# Shaping a helical minibinder against ribosomal protein uL11

The target was uL11, a protein of the large ribosomal subunit, from Methanococcoides burtonii. Its binding site consisted mainly of a loop rich in proline and glycine and the helical surface beside it.

Target sequence: MASVVEALIPGGKANPGPPLGPALGPLGVNIKDVIEKINEKTKDYNGMQVPVKVIVNDDKSVEIEVGTPPTSALILKELNIEKGSGESGTVVVGNLEIAQVAKIARMKKDDILSYSLKAAIKEVMGTCVPMGVTIENLDPRECQKAVDEGKFDESLTAEAW

Starting binder, 67 residues: GESFEERLRAMEQKAEAEFEELFQEIREEFFEQYGLKNAEDYQEFKEETRQEWMAEYRKFFLRQEQQ

In silico complex, binder last:
């Protein structure tokens, strides 16, 4: 029977103090190892409170599930702006490069193993529409079509890592 | 088994030993990685963590006794 520990941690900056160390102690796992795994999985969330689930299986193996902030929050962090919900819809508040969109998509992909990379990227682009965020200085809907047409395939294979 | 009191005491002794072992292993990391400046700050952080550590072990123990 698996044990689950849920905690909010600052991405990339988890430590063995409260709340993780005390919560993991009774479960008998290598706490340093768990912390290291969490930090590796959450390094791109630096500075954001991130929900994580630490799943300790009966064989003492540990699985880390990282809850994902809303896509809009990830877009704001990537643009380095604190407010992205001006909500007028007619004002461009920022522009993302395709590599940045792919980075955000990879953060979401860990939650959805069956999604293709292109599907995840189009989902991020869809969130950019109401936010007033362009991608490659283009309308997000035009960028979604370009992804389907393969126009970014070289960039996605070379730069998305 | 043992009585509830005996199992509780055994759990507390185990929890304390594991806590001390963990903190002995990671002392240097607290000064470098976690930003503590001196031995007094480290001891304060360690004591705060110990209190929560024991509380979580006790909660875990009580849940096991109720199941």

However believable they seem, all structures and binding effects described here were computed, not measured.

Two binder helices faced the site. Each step mutated the running best, and its mutations were carried forward only if predicted binding improved. Below, target residues are always labelled as such, and all others belong to the binder.

## The second helix and the target's prolines

Step 1 introduced p.Tyr57His. Tyr57 had rested against target Gly25 and Pro26, hydrogen bonding to the glycine's backbone. With histidine in place, the binder was predicted to outperform the running best, and the mutation was kept. His57 touched both residues, though without the hydrogen bond in this model. A compact, flat, polar ring may have suited this spot better than a long phenol.

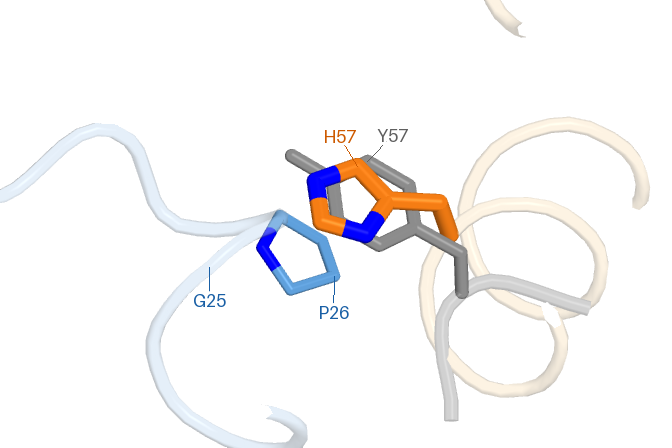
Close-up of p.Tyr57His, with the old side chain gray, the new one orange, and target Gly25 and Pro26 blue. Here and below, any dashes link polar atoms that lie close in one sampled model; the discussion ignores those that don't recur across predictions.

Step 2 made p.Trp53Tyr, where tryptophan had covered target Gly21, Pro22, Gly25 and Ile31. Carrying tyrosine, the binder was expected to be no different from the running best. Tyr53 lost target Ile31, and Phe60 lost target Leu27. Glycines leave backbone exposed for a flat ring to lie on, and tyrosine probably preserved enough of that arrangement.

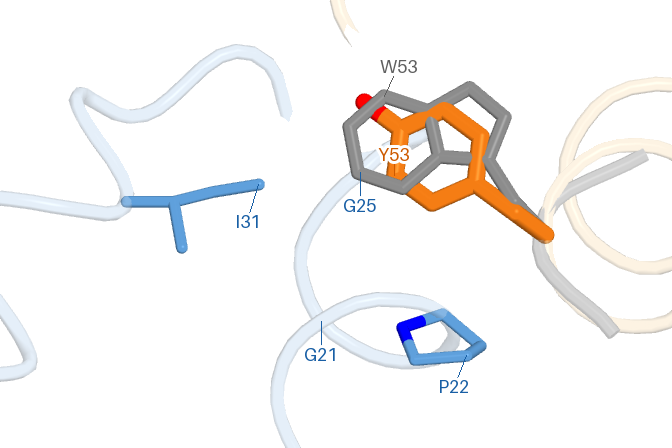
Mutation p.Trp53Tyr beside target Gly21, Pro22, Gly25 and Ile31.

Step 3 tried p.Glu56Val at a residue lying against target Pro22 and Pro26. The computed effect on binding was neutral. Valine reached both prolines, suggesting that glutamate's carbon atoms, rather than its charge, had supplied the contact.

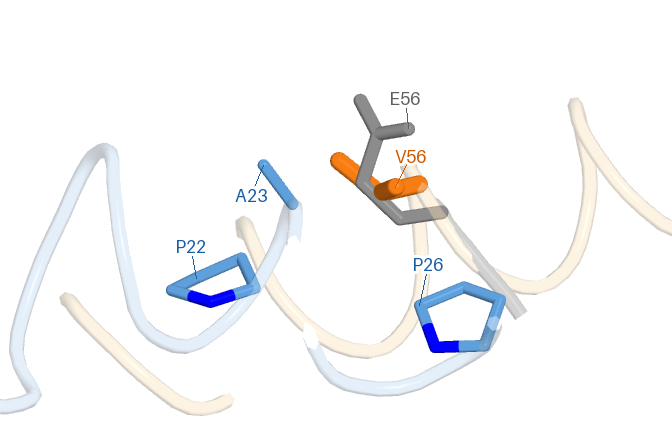
Mutation p.Glu56Val with target Pro22, Ala23 and Pro26.

Step 4 combined p.Phe30Leu, p.Glu52Met, p.Trp53Phe and p.Glu56Ala. Phe30 had grazed target Pro16, while the glutamates flanking Trp53 had together met target Pro18, Pro22 and Pro26. With this set included, the binder was predicted to fall far below the running best. No reliable bound arrangement emerged. Shrinking several side chains at once may have removed too much surface, but no single mutation could be blamed.

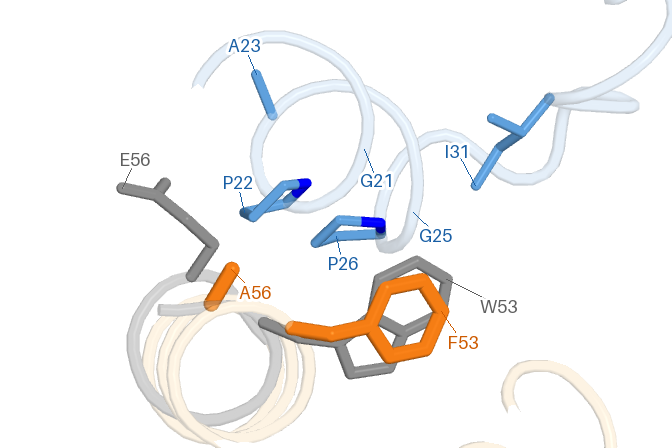
Mutations p.Trp53Phe and p.Glu56Ala near target Gly21, Pro22, Gly25, Pro26 and Ile31.

Step 5 grouped p.Glu16Leu and p.Tyr34Phe with p.Glu52Met and p.Glu56Ala. Glu16 had no lasting partner, Tyr34 had touched target Asn15, and the other two had met the prolines. For this combination, modelled binding stayed where it was. Neither Leu16 nor Phe34 held a steady contact, while Met52 and Ala56 retained the prolines. Those two mutations were therefore unlikely to explain the previous loss by themselves.

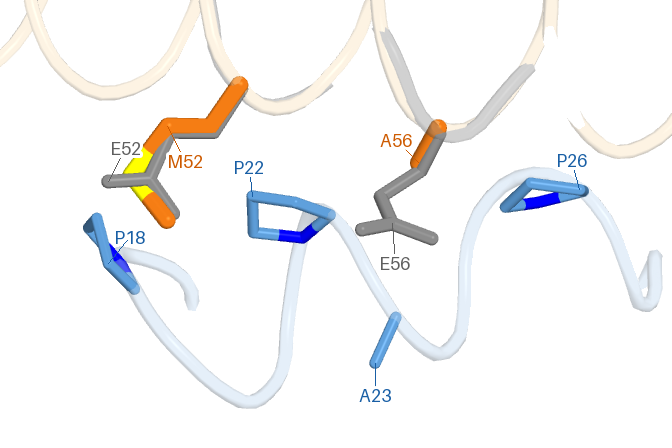
Mutations p.Glu56Ala and p.Glu52Met with target Pro18, Pro22, Ala23 and Pro26.

Step 6 isolated p.Glu56Ala, trimming the side chain that had met target Pro22 and Pro26. With alanine in place, the binder matched the running best in the prediction. Ala56 kept only target Pro22, while Phe30 and Tyr34 found additional contacts elsewhere. Position 56 appeared to demand little of its side chain.

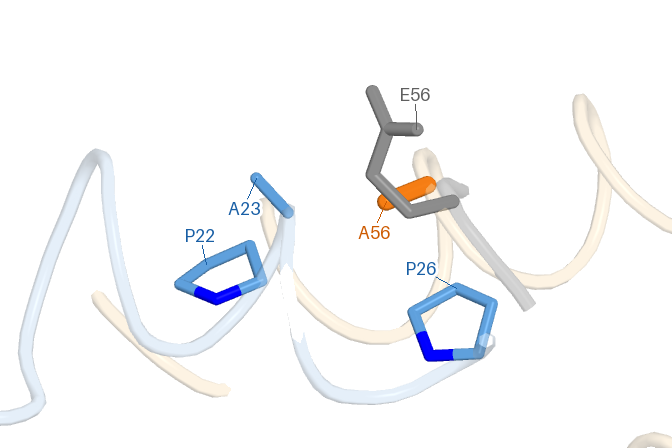
Mutation p.Glu56Ala beside target Pro22, Ala23 and Pro26.

## Aromatic side chains across both helices

Step 7 joined p.Tyr34Phe, p.Glu52Met, p.Glu56Ala and p.Phe60His. The first three positions had met target Asn15 and the prolines, and Phe60 had leaned on target Pro26 and Leu27. Carrying all four, the design was predicted to be a weaker binder than the running best. Phe34 gained neighbours, but His60 lost target Leu27, and Glu29 came close to the similarly charged target Glu36. Lost nonpolar contact and charge repulsion may both have contributed in this combination.

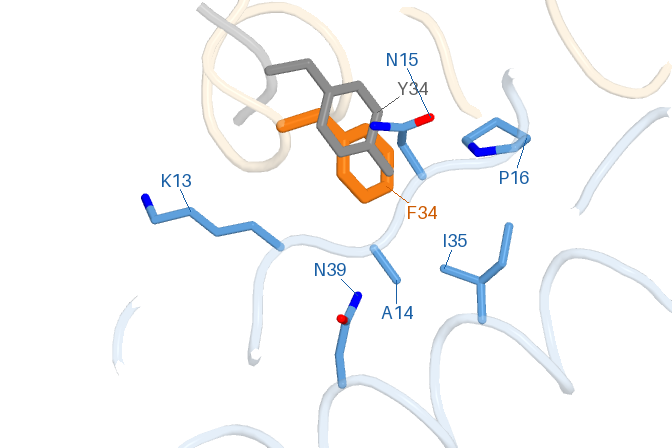
Mutation p.Tyr34Phe among target Ala14, Asn15, Pro16 and Ile35.

Step 8 brought p.Glu25Gln, p.Phe30Trp, p.Tyr34Ser and p.Glu56Val. Glu25 and Phe30 had only brushed target Lys32 and Pro16, respectively, while Tyr34 had met target Asn15 and Glu56 the prolines. The predicted effect was detrimental. Trp30 settled against target Asn15 and Pro16, but Ser34 held no steady contact and Phe45 left target Pro18. Losing the ring at position 34 was one possible cause, though it was not tested alone.

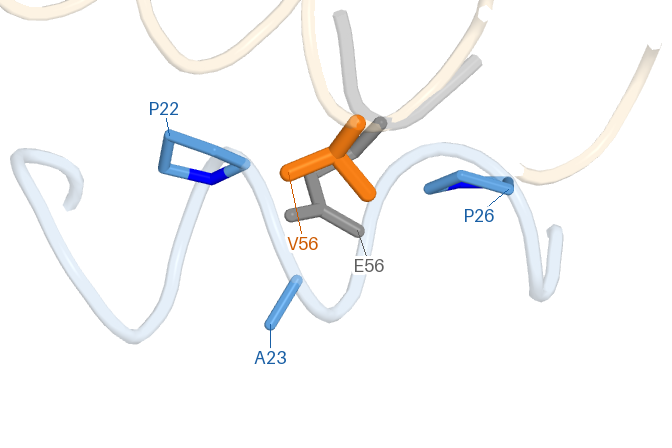
Mutation p.Glu56Val near target Pro22, Ala23 and Pro26.

Step 9 made p.Phe60Val, removing the ring over target Pro26 and Leu27. With valine included, the binder was expected to track the running best closely. Val60 kept only the proline, while Glu25 and Ile26 gained contacts with the target loop. Reaching target Leu27 thus seemed dispensable.

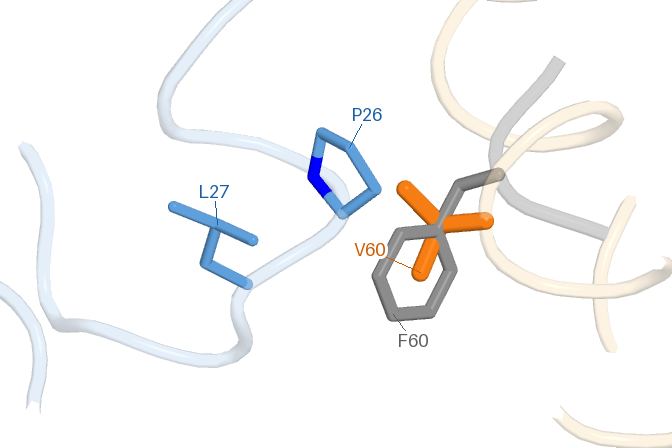
Mutation p.Phe60Val with target Pro26 and Leu27.

Step 10 combined p.Glu29Trp, p.Phe45Val, p.Glu52Phe and p.Trp53Leu. Glu29 had formed a salt bridge with target Lys32, Phe45 had covered target Gly17 and Pro18, and Glu52 and Trp53 had shared target Pro22. Here, predicted binding became much worse, and the binder could not be placed with confidence. Removing a charge pair and two established aromatic contacts together was probably too disruptive.

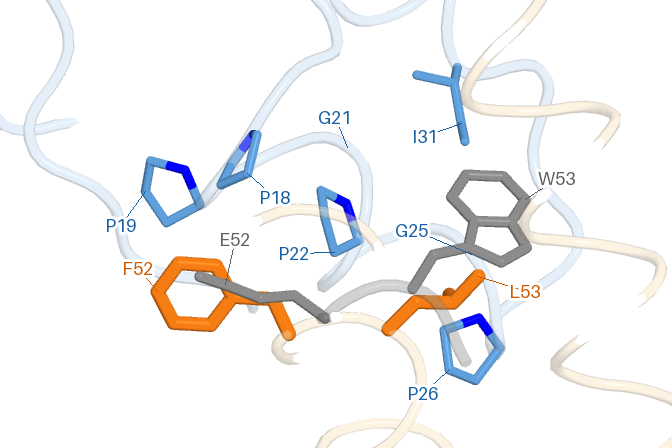
Mutations p.Trp53Leu and p.Glu52Phe near target Pro18, Gly21, Pro22, Gly25 and Ile31.

Step 11 tested p.Trp53Asn, replacing the ring that had spanned target Gly21, Pro22, Gly25 and Ile31. With asparagine in place, the modelled binder underperformed the running best. Asn53 reached only target Pro22. Since tyrosine had been tolerated, the likely lesson was that this patch needed a broad face, which a small amide could not supply.

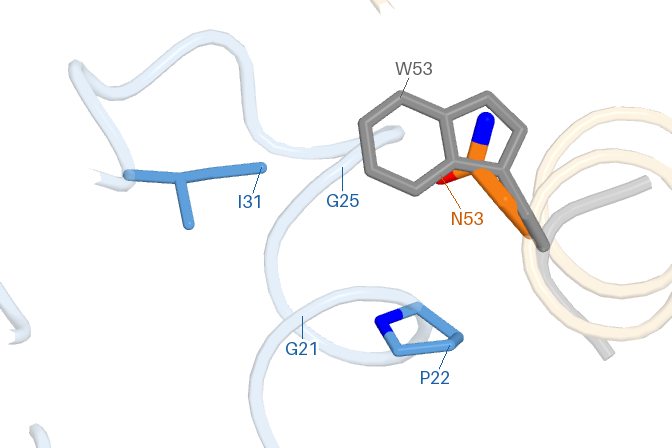
Mutation p.Trp53Asn beside target Gly21, Pro22, Gly25 and Ile31.

## The first helix and the target loop

Step 12 introduced p.Glu25Tyr, where glutamate had made only glancing contact with target Lys32. Carrying tyrosine, the design was predicted to be a stronger binder than the running best, so Tyr25 was carried forward with His57. It lay against target Pro16 and Lys32 and hydrogen bonded to the lysine. Ile26, Phe30 and Gln33 also gained target Gly17, Lys13 and Pro10, respectively. Firmer engagement of the lysine may have helped seat the helix along the loop.

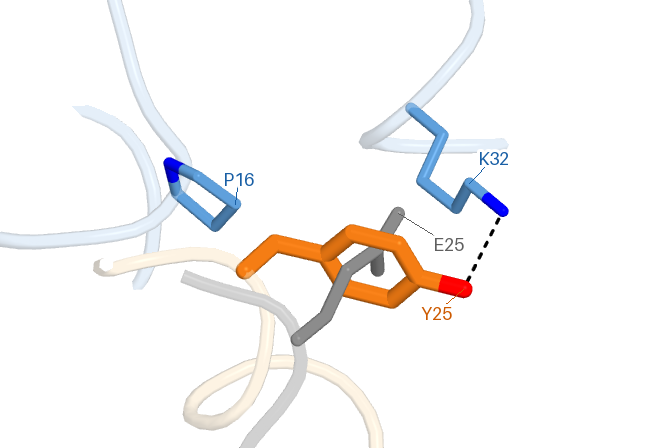
Mutation p.Glu25Tyr with target Pro16 and Lys32, the old binder superimposed on the new pose.

Step 13 made p.Phe30Leu, at a ring that by then touched target Lys13 and Asn15. The computed effect on binding was unfavorable. Leu30 merely skimmed target Asn15 and Gly17, and Leu22, Tyr25 and Ile26 all gave up contacts. The phenyl ring had apparently supported packing along the helix in a way the smaller, branched side chain could not.

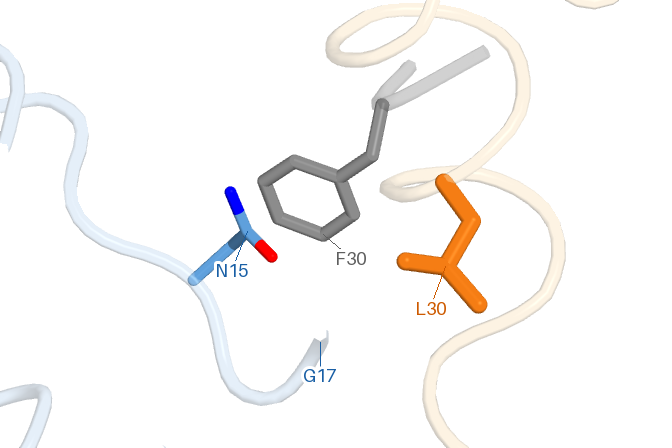
Mutation p.Phe30Leu with target Asn15 and Gly17, the old binder overlaid on the new pose.

Step 14 grouped p.Gln33Glu, p.Tyr34Phe, p.Glu52Met and p.Phe60His. Gln33 and Tyr34 had hydrogen bonded to target Asn15, and Tyr34 also to the backbone of target Pro18. Glu52 had touched target Pro22, and Phe60 target Pro26 and Leu27. With these mutations included, the binder was expected to stay level with the running best. Those hydrogen bonds and the leucine contact disappeared, but Phe34 gained target Gly17 and Met52 gained target Pro18, perhaps in compensation. His60 was evidently tolerable in some settings.

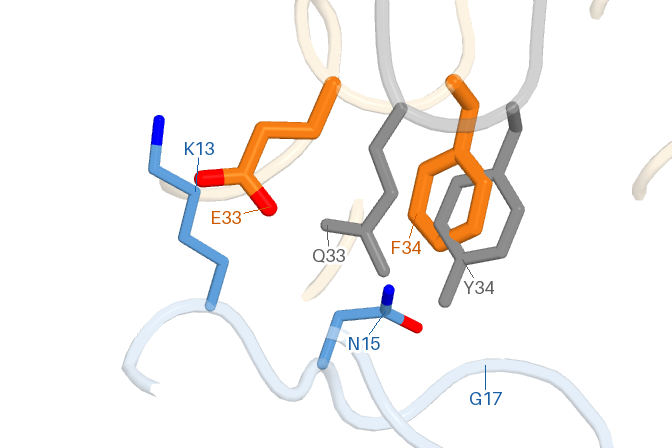
Mutations p.Tyr34Phe and p.Gln33Glu with target Lys13, Asn15 and Gly17, the old binder aligned to the new pose.

## The glycine patch on the target's helical surface

Step 15 tried p.His57Ile, where histidine had rested on target Gly25 and Pro26. With this change, modelled binding got worse. Ile57 touched the same residues, so its own contacts did not explain the result. Ile26 and Tyr34 shifted along the target loop and Phe60 lost target Leu27, hinting that a branched side chain seated the binder differently from a flat ring.

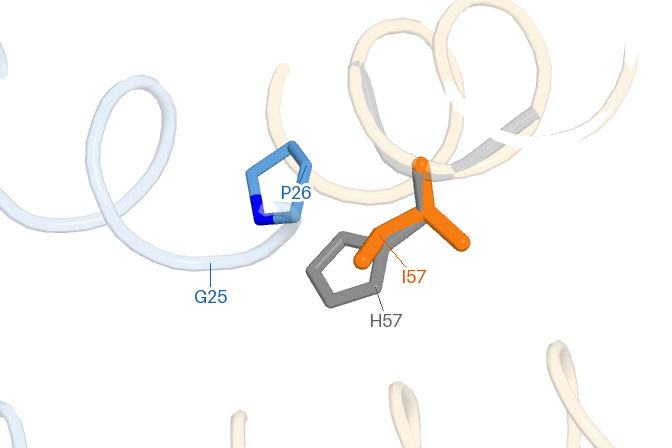
Mutation p.His57Ile beside target Gly25 and Pro26.

Step 16 combined p.Asp41Glu, p.Glu52Met, p.Trp53Phe and p.Phe60His. Asp41 had no steady partner, whereas the others had lined the patch around target Pro22, Gly25 and Pro26. With all four in place, the binder was predicted to match the running best. Phe53 held target Pro22 and Gly25, and Leu22 picked up target Gly21. A smaller aromatic ring again seemed sufficient at position 53, at least in this company.

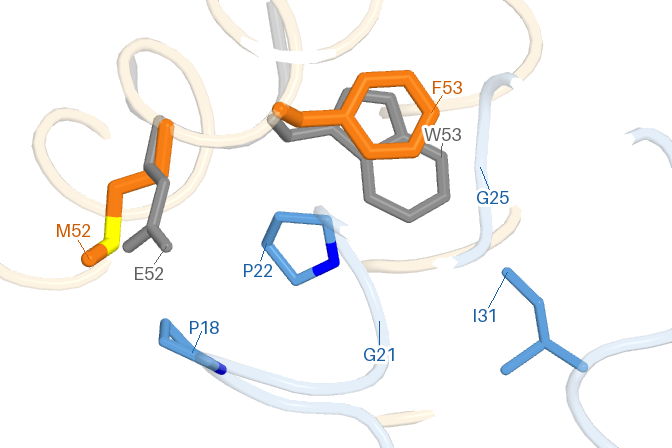
Mutations p.Trp53Phe and p.Glu52Met with target Pro18, Gly21, Pro22, Gly25 and Ile31.

## Around target Pro16 and Lys32

Step 17 brought p.Phe23Met, p.Tyr25Asp, p.Ile26Tyr and p.Tyr34Phe. Phe23 had lacked a steady contact, Tyr25 had spanned target Pro16 and Lys32, Ile26 had touched target Pro16 and Gly17, and Tyr34 had hydrogen bonded to the loop. Carrying these mutations, the design was predicted to be a slightly stronger binder than the running best, and all were kept. Asp25 formed a salt bridge with target Lys32, while Tyr26 now spanned target Pro16 and Lys32. Met23 and Phe34 only brushed the loop. Two residues may have divided the former work of Tyr25, although no mutation could be credited alone.

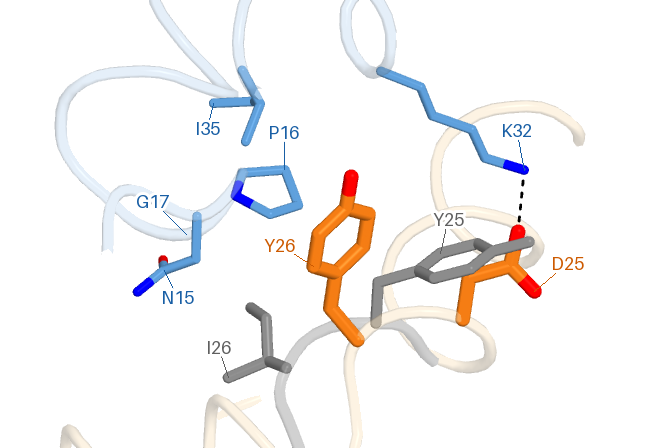
Mutations p.Ile26Tyr and p.Tyr25Asp among target Asn15, Pro16, Gly17, Lys32 and Ile35.

## The interface as a whole

Step 17 gave the overall best design, which differed from the start by p.Phe23Met, p.Glu25Asp, p.Ile26Tyr, p.Tyr34Phe and p.Tyr57His. It was predicted to bind far better than the starting binder, with moderate confidence in the modelled interface.

Final sequence: GESFEERLRAMEQKAEAEFEELMQDYREEFFEQFGLKNAEDYQEFKEETRQEWMAEHRKFFLRQEQQ

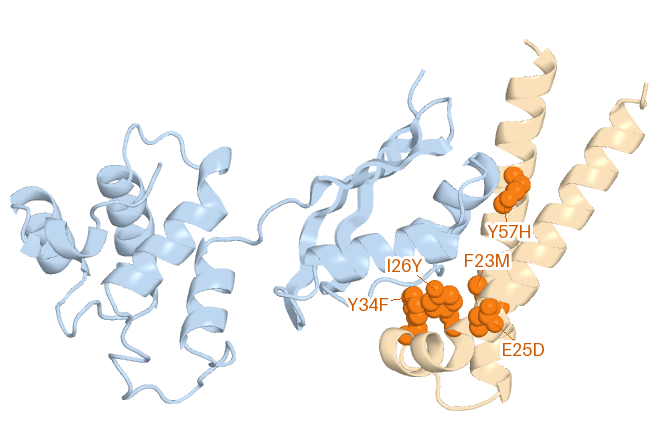
The whole final complex, with the target pale blue, the binder pale orange, and side chains that differ from the start as orange spheres.

The predictions favored flat rings laid over this target's glycines and prolines. On the second helix, that meant an aromatic residue at position 53 over target Pro22 and Gly25. It also meant histidine, ahead of tyrosine or isoleucine, at position 57, where it hydrogen bonded to the backbone of target Gly25 in the final model. Positions 52, 56 and 60 were more permissive.

On the first helix, the predictions favored phenylalanine at position 30 against the target loop, and engagement of target Pro16 and Lys32 by either Tyr25 or the pairing of Asp25 with Tyr26. They argued against a small polar residue at position 53, branched aliphatic replacements for the rings at 30 and 57, and shrinking several aromatic contacts at once.